User: A site on 2-hydroxyacyl-CoA dehydratase from Gammaproteobacteria mixes greasy helical surface with charged side chains and a glycine-rich loop. How can a nanobody cover the hydrocarbon while satisfying the polar groups?

Target: MRFHQVKELVTWAADFHRQLADQYQRLADQASNERQKMALAYLAQRETKQGQELASYLAENGDHAAVLETWFDDPADFPHAPVVGRLPEGLDGGEVQDVLATALATHRTLQDLYEHRAERAGAAHEEEFFTSLAAEHRAEVRRIVRDLQRLEAY

Starting nanobody: QVQLVETGGGLVQPGGSLRLSCTASGFTGDINIMYWVRQAPGKGLEWLSEISQSGSFKSYADSVKGRFTISRDNAKNTLYLQMNSLQPDDTAVYFCAKMVLYLGDDLTYRDYWGQGTQVTVSS

Model: Comparing variants shows which side chains suit each part. All structures and binding effects here are computed, not measured. Each variant is built on and judged against the best design so far, called the parent sequence. Numbering runs sequentially along each chain, without an antibody scheme.

User: Tell me whether L107->I improves the binder's affinity.

Model: Yes, predicted affinity improves. The starting design has no reliable placement, whereas I107 in CDR3 rests against target R142 and V145. Branching nearer the backbone may fit this helical patch better. This becomes the parent sequence.

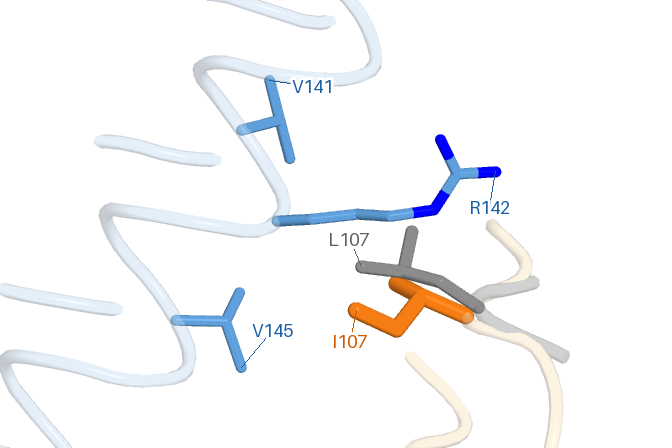
L107->I, with the old side chain gray, the new one orange, and target V141, R142 and V145 blue. Here and below, any dashes link polar atoms that lie close in one sampled model; some don't hold up in repeat predictions, and the text doesn't count them.

User: Does D30->P/S56->N make the binder stick better?

Model: No, predicted binding is far worse, with no dependable pose. In the parent sequence, D30 in CDR1 makes no lasting contact, while S56 in CDR2 hydrogen-bonds to the backbone of target D92 and G93. Proline could distort CDR1, or asparagine could disturb those bonds; their effects cannot be separated.

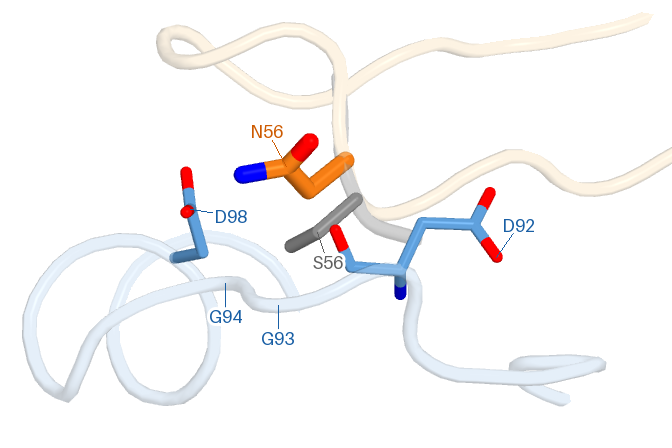
S56->N beside target D92, G93, G94 and D98.

User: Say what K58->S does to the interaction.

Model: It greatly loosens the modelled interaction, leaving the binder's position uncertain. K58 in CDR2 only grazes target E89 and G90, so the contacts do not explain so large a loss.

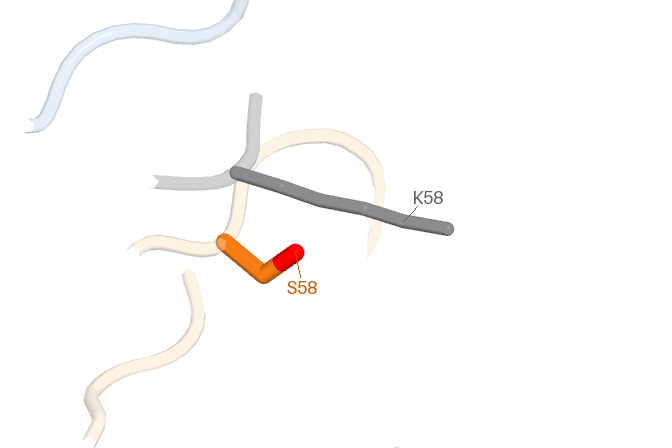
K58->S, with no target residue near enough to draw.

User: Does S52->K improve affinity?

Model: No, predicted affinity drops sharply. S52 in CDR2 lies against target D98, and the lysine variant finds no convincing placement. Despite its complementary charge, lysine is probably too long for this space.

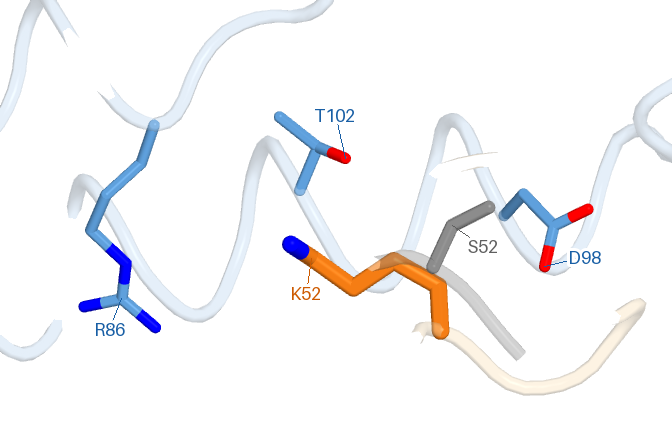
S52->K near target R86, D98 and T102.

User: Does G55->Y help the binder stick?

Model: No, it makes predicted binding worse, and the pose becomes unreliable. G55 in CDR2 only brushes target D98. The turn may need glycine's flexibility, though contacts alone do not establish that.

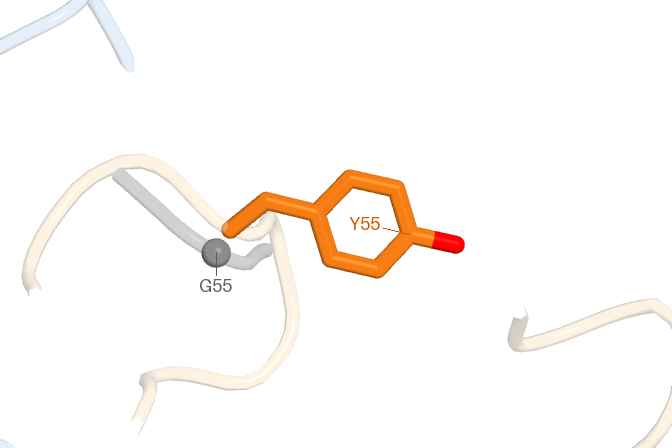
G55->Y, with no target residue within drawing range.

User: What does D111->G do to the interaction?

Model: It loosens the predicted interaction severely. D111 in CDR3 forms a salt bridge with target R108. Glycine cannot supply that charge and may also slacken the loop; no clear pose remains.

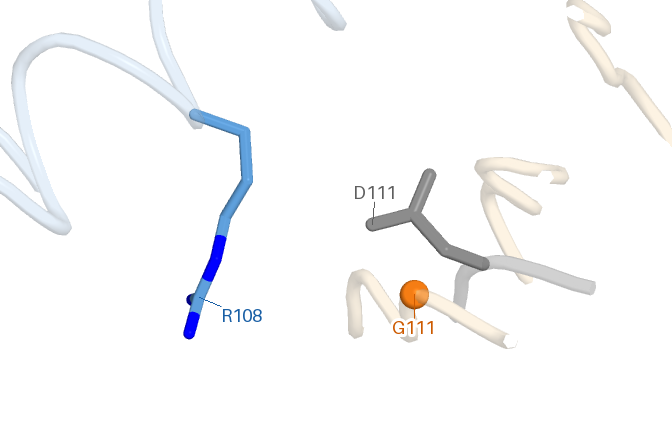
D111->G opposite target R108.

User: Tell me whether I31->Y improves affinity.

Model: No, computed affinity falls steeply. I31 in CDR1 nestles against target Q97 and A101, while the tyrosine variant cannot be placed reliably. Its ring may be too bulky to sit against this helix.

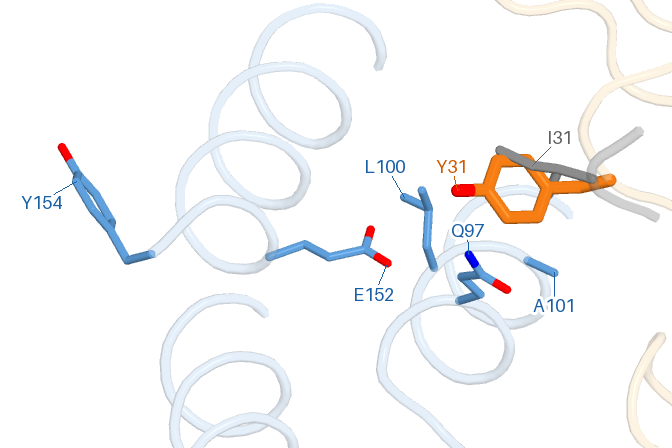
I31->Y with target residues including Q97, L100 and A101.

User: Does S54->E/D111->Y make it stick better?

Model: No, predicted binding is worse, without a trustworthy pose. S54 in CDR2 hydrogen-bonds to target D98 through both backbone and side chain, and glutamate would bring like charges together there. Tyrosine also removes the charge that pairs with target R108. Either replacement could be responsible.

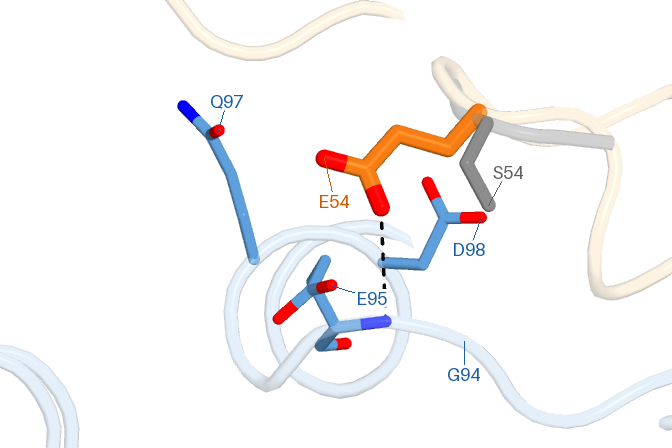
S54->E near target G94, E95, Q97 and D98.

User: Say what D111->A does to the interaction.

Model: It greatly loosens the computed interaction, and placement is again uncertain. Alanine is less flexible than glycine yet also fares badly, suggesting that the lost salt bridge to target R108 is the shared problem.

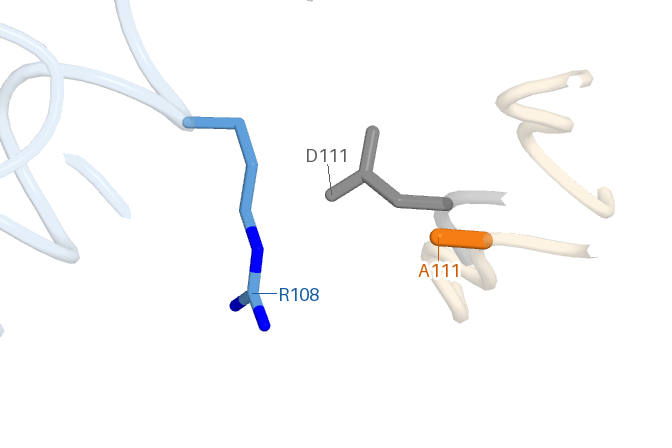
D111->A opposite target R108.

User: Does M99->L improve affinity?

Model: No, predicted affinity drops. M99 in CDR3 lies along target A105 and R108, and leucine yields no settled pose. Both are hydrophobic, so methionine's slender, unbranched shape may be what matters.

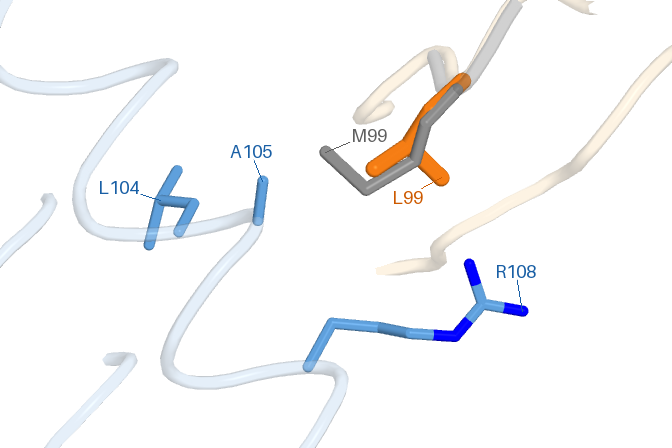
M99->L beside target L104, A105 and R108.

User: Does the binder stick better with Q53->N/M99->Y?

Model: No, modelled binding is much worse, and the pose is unresolved. Q53 in CDR2 bonds to target D98 through its backbone, which asparagine could in principle still do. Tyrosine may crowd target A105 and R108, but this pair isolates neither replacement.

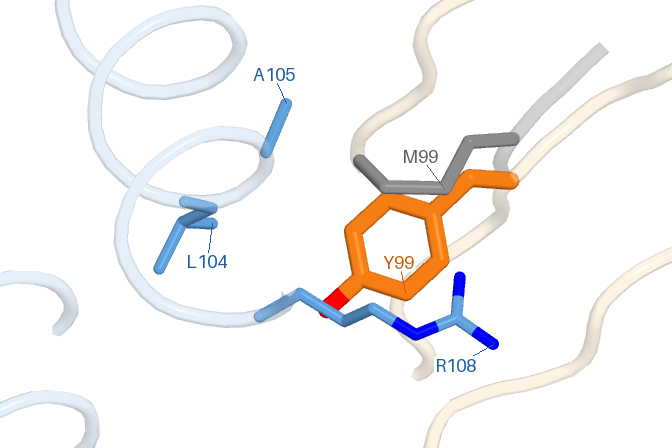
M99->Y beside target L104, A105 and R108.

User: What does L101->I do to the interaction?

Model: It tightens the predicted interaction greatly. Binder L101 in CDR3 touches target L104, while isoleucine reaches target A101 as well. Elsewhere, binder S56 settles against target G93, and binder Y109 gains a hydrogen bond to the backbone of target L104. The altered branching may seat the whole interface better. I101 joins I107 in the parent sequence.

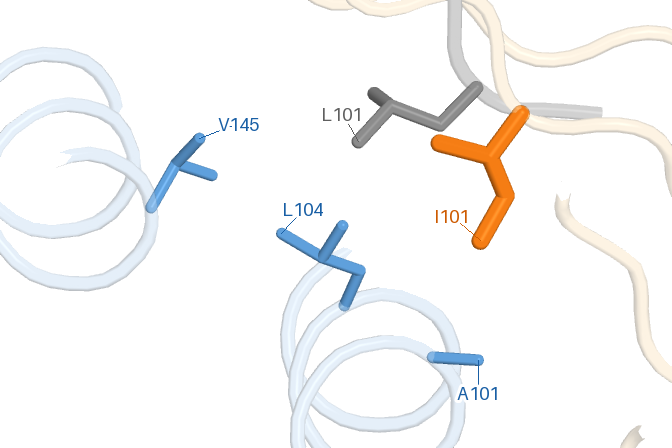
L101->I with target A101, L104 and V145.

User: Tell me whether S56->R improves affinity.

Model: No, expected affinity drops. Arginine still hydrogen-bonds to the backbone of target D92 and lies against G93 and G94. However, serine's backbone-to-backbone pairing with D92 and its bond to G93 disappear, as does the bond from binder Q53 to target D98. The long side chain may shift CDR2.

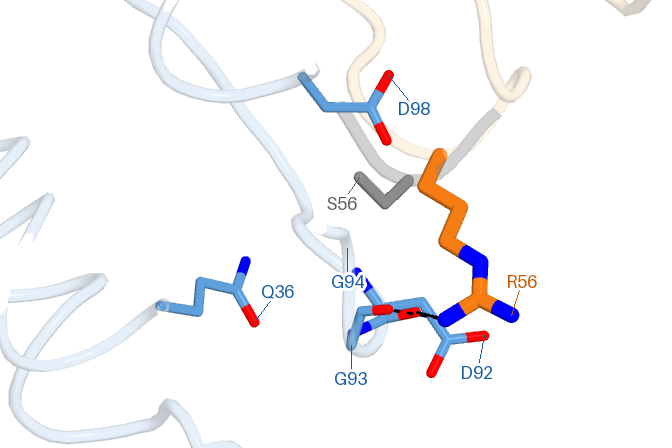
S56->R with target residues including D92, G93, G94 and D98.

User: Does I31->L/F57->L make the binder stick better?

Model: Yes, it improves predicted binding. L31 keeps target Q97 and A101 and adds L100. In CDR2, L57 retains phenylalanine's contacts with target L91, V99 and T102, giving up L40 and gaining D98. Binder framework residue K65 also meets target E89. The leucines may fit more snugly, though neither earns separate credit. Both enter the parent sequence.

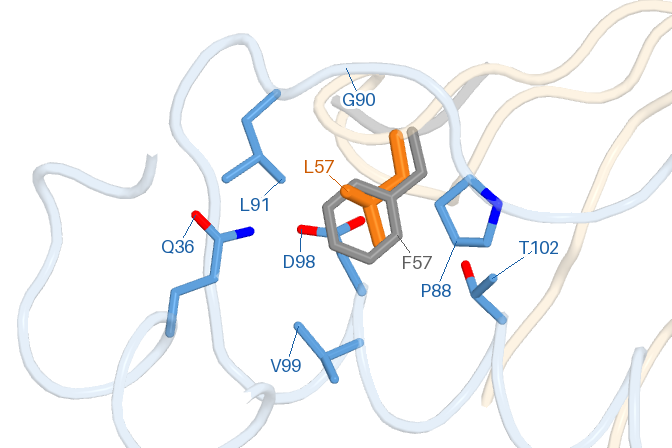
F57->L with target residues including L91, D98, V99 and T102.

User: Say what E50->D does to the interaction.

Model: Nothing notable; the predicted interaction holds. E50 in CDR2 forms a salt bridge with target R86, while the shorter aspartate keeps no consistent contact. That bridge therefore seems dispensable here. The parent sequence retains E50.

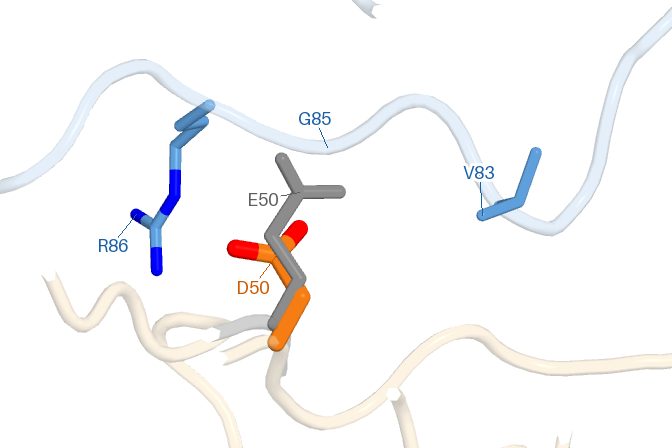
E50->D near target V83, G85 and R86.

User: Does S56->R/Y109->Q improve affinity?

Model: No, predicted affinity drops sharply. R56 exchanges backbone pairing with target D92 for a salt bridge to E95. In CDR3, Q109 keeps the bond to the backbone of target L104 and the contact with R108, but loses tyrosine's packing against L104. Binder L57 also parts from target V99 and T102, and binder S59 from target R86. The new charge pair apparently cannot offset these losses, and glutamine's own share is unclear.

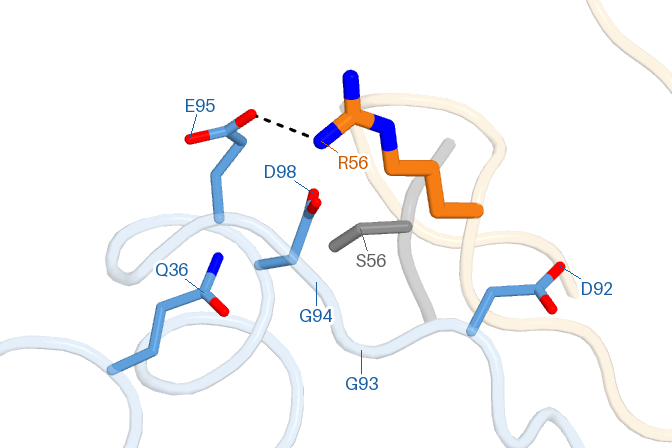
S56->R with target residues including D92, G93 and E95.

User: Does I33->L help it stick?

Model: No, predicted binding stays roughly where it was. I33 in CDR1 touches target A101, and leucine adds A105 without evident benefit. The parent sequence keeps I33.

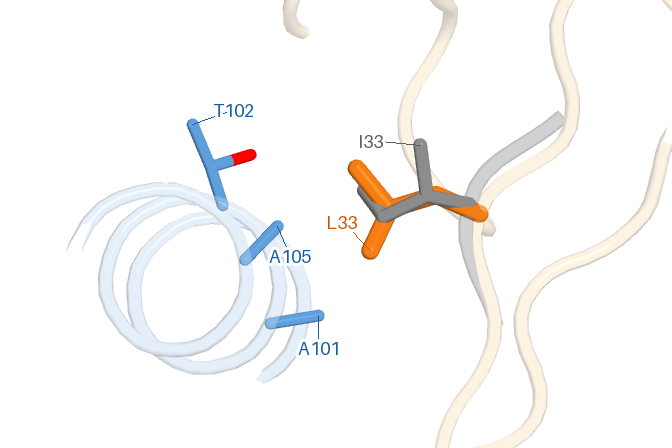
I33->L beside target A101, T102 and A105.

User: Which design ranks best overall, and what does this target want from a binder?

Model: The best carries I31->L/F57->L/L101->I/L107->I. It is predicted to bind far better than the start, with moderate confidence in the modelled interface.

Its sequence: QVQLVETGGGLVQPGGSLRLSCTASGFTGDLNIMYWVRQAPGKGLEWLSEISQSGSLKSYADSVKGRFTISRDNAKNTLYLQMNSLQPDDTAVYFCAKMVIYLGDDITYRDYWGQGTQVTVSS

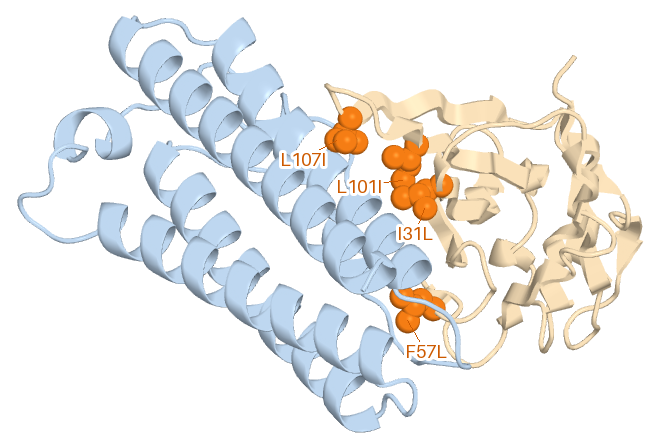
The whole final complex, with the target pale blue, the binder pale orange, and side chains that differ from the start as orange spheres.

The predictions favor medium-sized hydrophobic side chains of particular shapes against the helices. In CDR3, that means isoleucine at 101 against target A101 and L104, isoleucine at 107 against target V141 and V145, and methionine at 99 against target A105 and R108. Leucines at binder positions 31 and 57 are favored as a pair, and binder Y109 offers both packing and a hydrogen bond at target L104.

For the polar surface, they favor an acidic side chain at binder 111 facing target R108, and a compact CDR2, with S52, S54 and the Q53 backbone bonding to target D98, and S56 pairing with the backbone of target D92. Binder G55 and K58 are also worth keeping, while positions 33 and 50 tolerate the conservative replacements tried.

They disfavor tyrosine at binder 31 or 55, long basic side chains at 52 or 56, and loss of the charge at 111. An added contact or salt bridge is not enough by itself to improve predicted binding.